The target was an ATPase from Acidovorax sp. Root217.

Target sequence: MSQSPFTAAAALGSVHSSHTIRIAAPADSALMFFTPEGESHWVPGWAPRYLNSLDGHTREGLVFTTGEADEFTIWLVSRFDTAERRAQYVRTTPALRTGTVEIACTPVGDSACDVTVGYALTALTPAGLESLGTYRGTAFVDMIEGWATLIHQRLPGLLLAGIGE

Starting minibinder sequence: MSRSERDIRLARELIRVLEKEKPDSPQYRFFKERWEGADPADLARAARIVLGAAMAVFDHQGFEAFESPEARRLYEELRRR

Backbone model:
């Protein structure tokens, strides 16, 4: 299968990008870092507003919002598969863009894993089309490497908190 | 201006804006500590790390950290890196 969807996506105002980072935690633990509950421990200022949950624990079908104004974003946990160590989020920023974020954790021994983060986004507005550059090339790679940096700075706290118990 | 020089400038500006607007924020504290701990011979790498982490935070929570024209202009520049 060719990569023709990427070329067509650029013509349609879309981006599809993927990058793999190494996380110094077992794959089952690491999956839990990439949930709205888990991200509160490593994303400074992360404060999701839950629309269909009182406890904020991650499950398929969970809906939450983040951000304000043009960056207001509606999130749906569309897949949360602990057996396959995969998660998928639909994210829609009505003023700008919509699409998915996909997480896949692959064990590397007993204490580390490779985490592949994939974004597939389509612009909804001219401003959104302009914003897609953030999710391409070196900018995207640097951003996902930034996830690893933030996680590792907070790793003891994440493990002590027992995220996703 | 080289890519490294631009990254170093942007990292310094990010820290200065956060010091001015959000001096008690976890974002400012994290980026300041990382930047001040950098080896002066390796500022380009330190800048890329700080900017990457900043973009990760902004992609997660939006732009609430930037409430002024100066901060908005910086964000737009970061978005186009």
């Amino acid at each position: 299968m060719s990569q023709s969807p990427f070329t067509a996506a650029a013509a349609l105002g879309s981006v599809h990008s993927s990058h793999t980072i190494r996380i110094a935690a077992p794959a089952d633990s690491a999956l839990m870092f990439f949930t709205p509950e888990g991200e509160s421990h490593w994303v400074p200022g992360w404060a999701p507003r839950y629309l269909n949950s009182l406890d904020g624990h991650t499950r398929e079908g969970l809906v939450f919002t983040t951000g304000e104004a043009d960056e207001f974003t509606i999130w749906l946990v569309s897949r949360f598969d602990t057996a396959e160590r995969r998660a998928q989020y639909v994210r829609t920023t009505p003023a700008l863009r919509t699409g998915t974020v996909e997480i896949a954790c692959t064990p590397v021994g007993d204490s580390a894993c490779d985490v592949t983060v994939g974004y597939a986004l389509t612009a909804l507005t001219p401003a959104g089309l302009e914003s897609l550059g953030t999710y391409r090339g070196t900018a995207f790679v640097d951003m996902i490497e930034g996830w690893a940096t933030l996680i590792h700075q907070r790793l003891p706290g994440l493990l002590l908190a027992g995220i996703g118990e | 201006m080289s890519r490294s020089e631009r990254d170093i400038r942007l990292a310094r500006e990010l820290i200065r804006v956060l010091e001015k607007e959000k001096p008690d924020s976890p974002q400012y504290r994290f980026f300041k500590e990382r930047w001040e701990g950098a080896d002066p011979a390796d500022l380009a790498r330190a800048a890329r790390i700080v900017l990457g982490a900043a973009m990760a935070v902004f992609d997660h929570q939006g732009f609430e950290a930037f409430e002024s024209p100066e901060a908005r202009r910086l964000y737009e520049e970061l978005r186009r890196r």

All structures and binding effects described here were predicted by computation, and none was measured.

## Variant 1

The binder mutations R79->K and R81->D together reduced predicted binding, so the starting design remained the template. R79 had rested against target S131 and T134, with a backbone hydrogen bond to T134, whereas lysine only grazed them. R81 had formed a salt bridge with target D142, which the acidic D81 exchanged for a hydrogen bond to target T138. Either loss may have outweighed new packing elsewhere, of binder F58 against target E71 and binder Q61 against target W46.

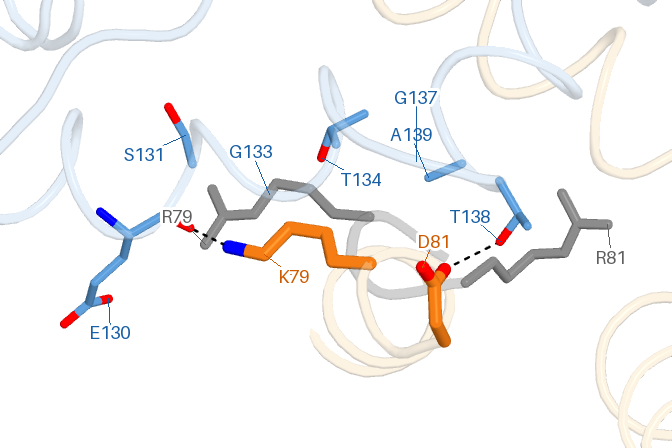
R79->K and R81->D with the old binder superimposed on the new pose, showing old side chains in gray, new ones in orange and target residues, including S131, T134 and T138, in blue. Here and below, any dashes link polar atoms that lie close in one sampled model; only those that persist from model to model count as bonds in the text.

## Variant 2

R34->M, in binder helix 2, was computed to be favorable and entered the template. Arginine had only brushed target T149, and methionine made similarly faint contact with T149 and Q153. Removing a positive charge may have eased the approach to target R154, against which binder F30 now packed. Binder H60 also gained a backbone hydrogen bond to target T66, and binder Q61 met target W46.

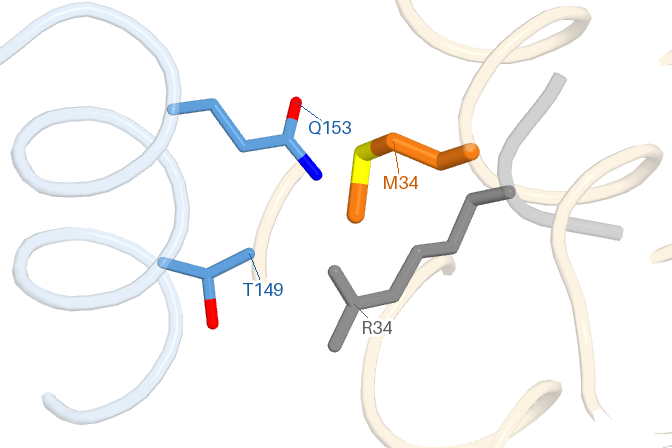
R34->M beside target T149 and Q153.

## Variant 3

A56->K in helix 3, combined with E64->Q in the following loop, was predicted to be very harmful, and neither was kept. The small A56 had lain lightly against target M143, G146, W147 and L150. Lysine reached target E39 to form a salt bridge and pressed against W42, W147 and L150, while Q64 gave up most of the contact with target E68.

Binder H60 lost its packing against target E39 and W42, and binder R48 its salt bridge to target D142. The long, charged lysine probably crowded a largely hydrophobic site, although it was not tested alone.

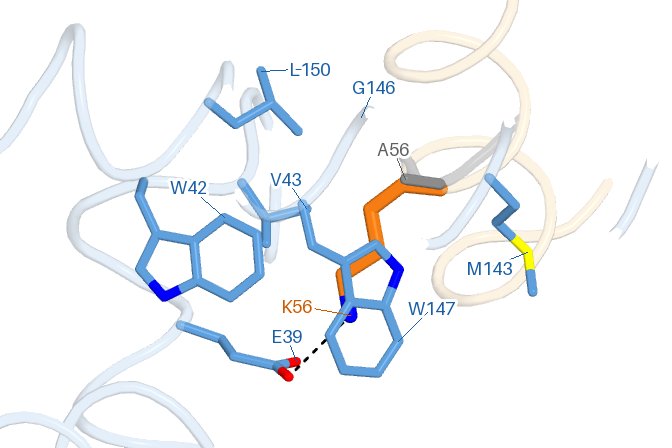
A56->K among target E39, W42, M143, W147 and L150.

## Variant 4

With F30->T in helix 2 and Q61->V in helix 3, predicted binding improved, and both were carried forward. F30 had touched target P44, L150, Q153 and R154; the smaller threonine kept P44 and hydrogen-bonded to R154. Valine preserved glutamine's packing against target G45 and W46 but lost a backbone hydrogen bond to G67.

Binder P26 gained contact with target P44, and binder E64 bonded to the backbone of target E68, although binder H60 lost its packing against target E39 and W42 and its bond to T66. The compact side chains may have fitted the target's P44–W46 loop better, but their contributions could not be separated.

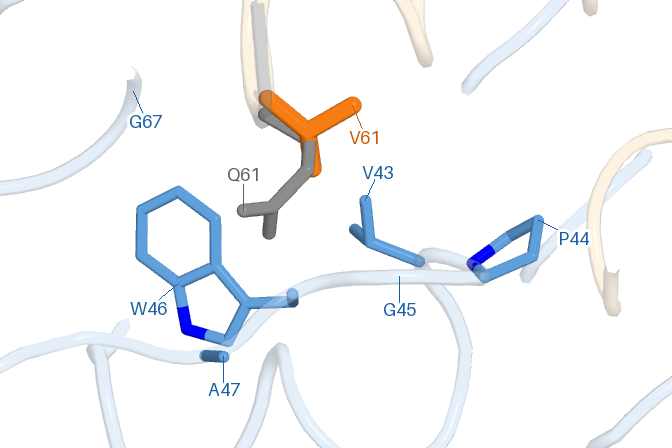
Q61->V near target G45, W46 and G67.

## Variant 5

Predicted binding fell sharply with Q27->N in helix 2, which was discarded. Glutamine had leaned on target P44, and the variant could not be placed reliably on the target. Asparagine retains the amide but is one methylene shorter, suggesting that reach mattered here, or that its lower helix propensity disturbed the binder.

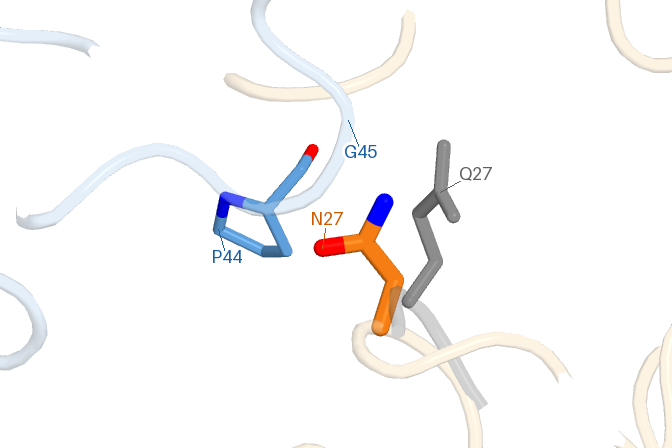
Q27->N superimposed on the template's pose, beside target P44 and G45.

## Variant 6

The helix 3 pair I49->S and M55->S left predicted binding essentially unchanged and was not adopted. Position 49 lost its slight contact with target T149, while S55 still touched target M143, as methionine had. A new salt bridge between binder E33 and target R154 brought no net benefit, and binder E64 lost its hydrogen bond to target E68.

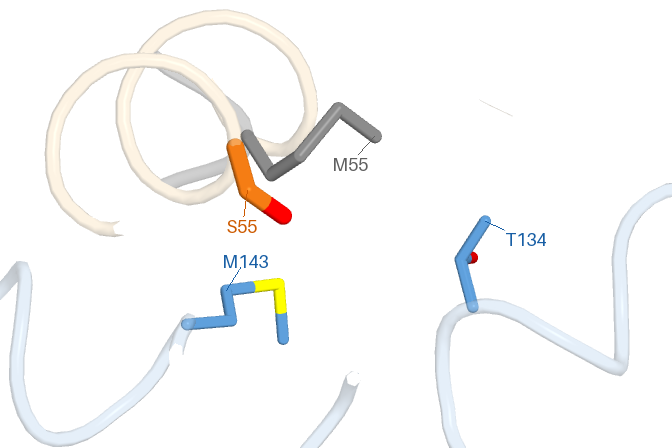
M55->S with target T134 and M143.

## Variant 7

On its own, M55->S was predicted to be harmless but offered no gain, so the template kept methionine. Serine again maintained the contact with target M143, implying that a long hydrophobic side chain was dispensable here.

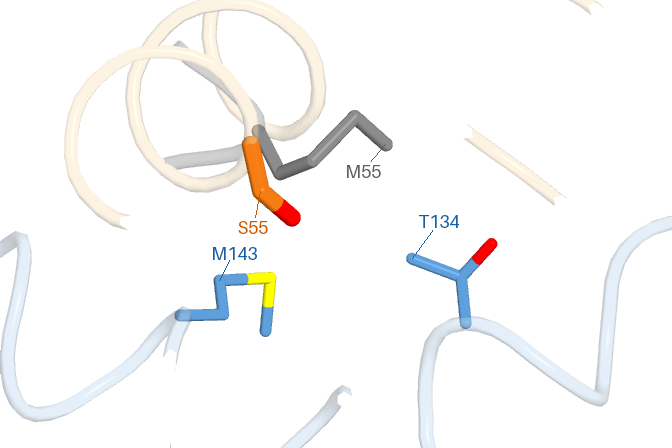
M55->S next to target T134 and M143.

## Variant 8

Y75->H, in binder helix 4, was computed to be strongly unfavorable and was dropped. Tyrosine had donated a hydrogen bond to target E71, and no dependable binding arrangement emerged with histidine. The shorter side chain may have failed to reach the carboxylate, or supported the binder's own fold less well.

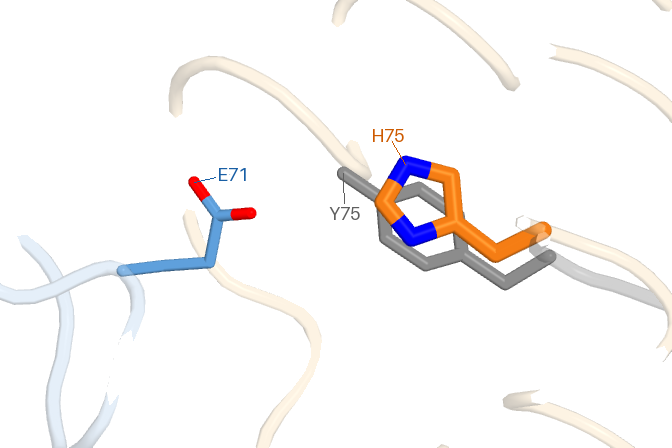
Y75->H overlaid on the template's pose, with target E71.

## Variant 9

I49->S alone made little difference to predicted binding, and the template stood. The serine hydroxyl turned a marginal contact with target T149 into a hydrogen bond, while binder D59 stopped packing against target Y119. The new bond may have done little more than replace bonds to water.

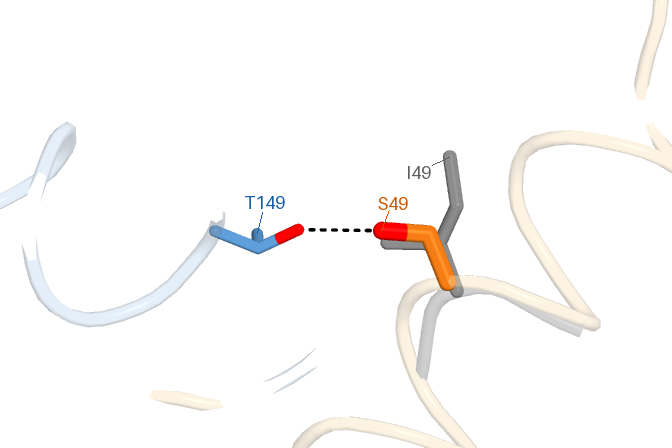
I49->S beside target T149.

## Variant 10

H60->R in helix 3 and L78->I in helix 4 were jointly computed to be neutral and were not retained. Histidine had hydrogen-bonded to target E39 and nestled against V43, W46 and W147. Arginine formed a salt bridge with E39, kept V43 and W46, traded W147 for target W75 and bonded to target Y119.

Its charge, however, lay near target R91, and binder R48 lost its salt bridge to target D142, so gains and costs plausibly cancelled. Neither residue at position 78 engaged the target consistently.

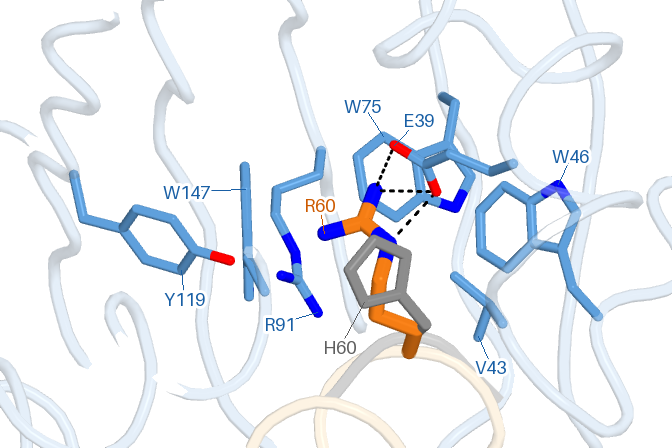
H60->R among target E39, W46, W75, R91, Y119 and W147.

## Variant 11

R80->N, at the end of helix 4, greatly reduced predicted binding and was rejected. The variant yielded no trustworthy model of the complex. R80 had paired with target E130 in the starting design but had no stable target contact in the template, so the template's contacts did not explain the loss.

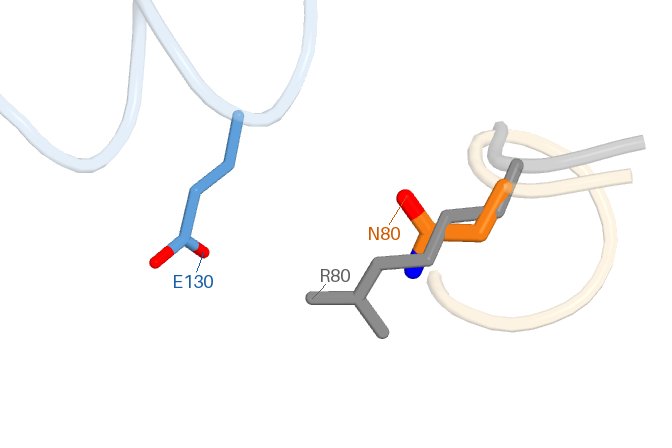
R80->N placed on the template's pose, near target E130.

## Variant 12

Predicted binding was about the same after the loop mutation F63->H, and phenylalanine stayed. F63 had only skimmed target E71, whereas histidine packed against it and formed a hydrogen bond. Binder R79 also gained a salt bridge to target E130. These additions were perhaps offset by lost contacts between binder D59 and target Y119, and between binder E64 and the backbone of target E68.

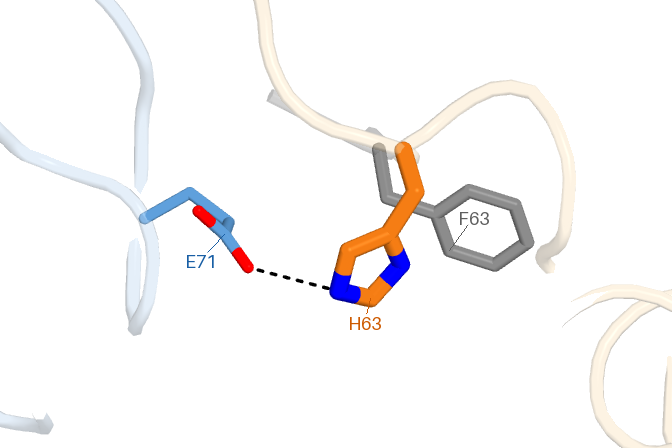
F63->H next to target E71.

## Variant 13

Combining V61->I in helix 3 with R79->L in helix 4 was predicted to be severely harmful, and the template was left as it was. V61 had fitted against target G45 and W46. R79 had contacted target S131 and T134, despite lying near the like-charged target R97. The variant's placement was too uncertain to assign new contacts. Extra bulk at position 61 or loss of the long polar side chain at 79 could have been responsible.

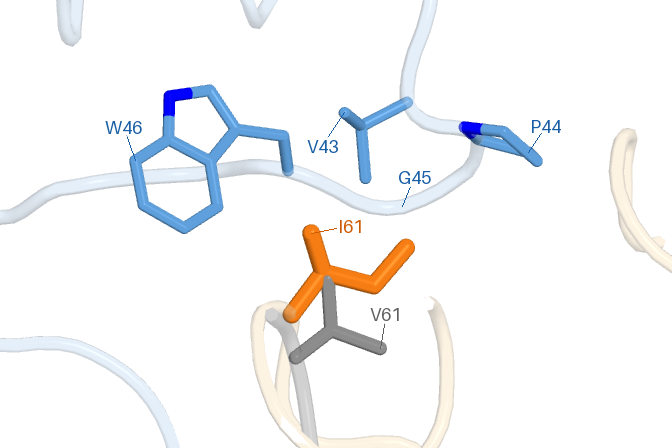
V61->I superimposed on the template's pose, with target V43, P44, G45 and W46.

## Variant 14

A11->V in helix 1 and E64->S in the loop were together predicted to be helpful, and both joined the template. Position 11 had no lasting target contact before or after. E64 had lain against target E68 and bonded to its backbone; serine instead made side-chain and backbone hydrogen bonds to target E71, and binder F63 added a backbone bond to the same residue.

A small neutral donor probably suited this acidic loop better than another carboxylate, though a contribution from V11 could not be excluded. Binder R79 also moved clear of target R97, but that had occurred in several neutral variants.

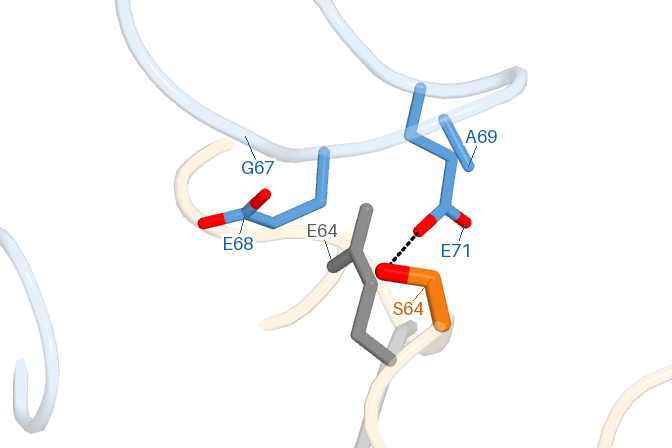
E64->S beside target G67, E68, A69 and E71.

## Variant 15

I49->T with M55->S had no appreciable effect on predicted binding, and neither was taken up. Threonine preserved isoleucine's packing against target T149, and serine preserved methionine's against target M143. Binder M34 shifted from target Q153 to T149, and binder A56 lost its packing against M143. Both mutated positions again appeared tolerant of small polar residues.

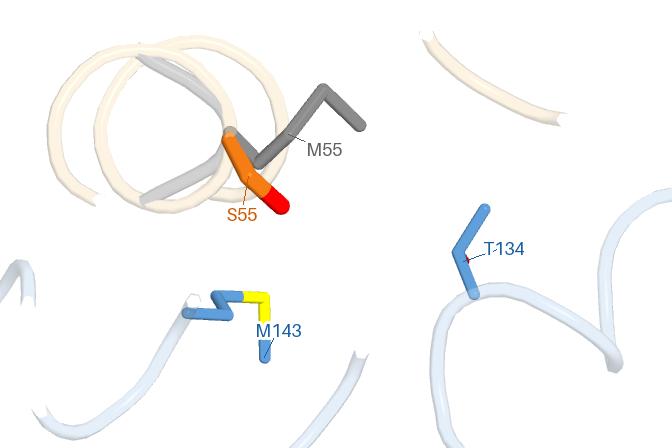
M55->S near target T134 and M143.

## Final design

Variant 14 was the best design overall, with predicted binding much improved over the start and a confidently modelled interface. It carried A11->V, F30->T, R34->M, Q61->V and E64->S.

Final sequence: MSRSERDIRLVRELIRVLEKEKPDSPQYRTFKEMWEGADPADLARAARIVLGAAMAVFDHVGFSAFESPEARRLYEELRRR

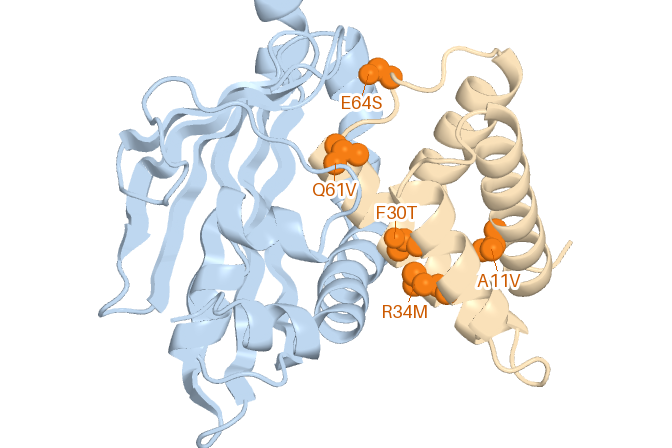
The final complex, with the target in pale blue, the binder in pale orange and side chains that differ from the start as orange spheres.

The predictions favored an interface built on binder helix 3. Small nonpolar residues at 53, 56 and 57 covered target L150, M143 and P44, and valine at 61 met target G45 and W46. Binder D59, never varied, supplied a carboxylate to target R91, Y119 and Y135, while histidine at 60, or apparently arginine, provided a donor for target E39. Binder R48 and R81 complemented target D142.

Around this core, the predictions favored glutamine at binder position 27 against target P44, an uncharged methionine at 34 and tyrosine at 75. Small hydroxyl residues at 30 and 64, bonding to target R154 and E71 respectively, each belonged to a favorable pair of mutations. Positions 49 and 55 were permissive.

The predictions argued against the shorter side chains of Q27->N, Y75->H and R80->N. With less certainty, because each came with a second mutation, they also disfavored a long cation at 56, isoleucine at 61, replacement of R79 and an acid at 81. An added hydrogen bond or salt bridge did not reliably improve predicted binding, particularly when it came with crowding or a nearby like charge.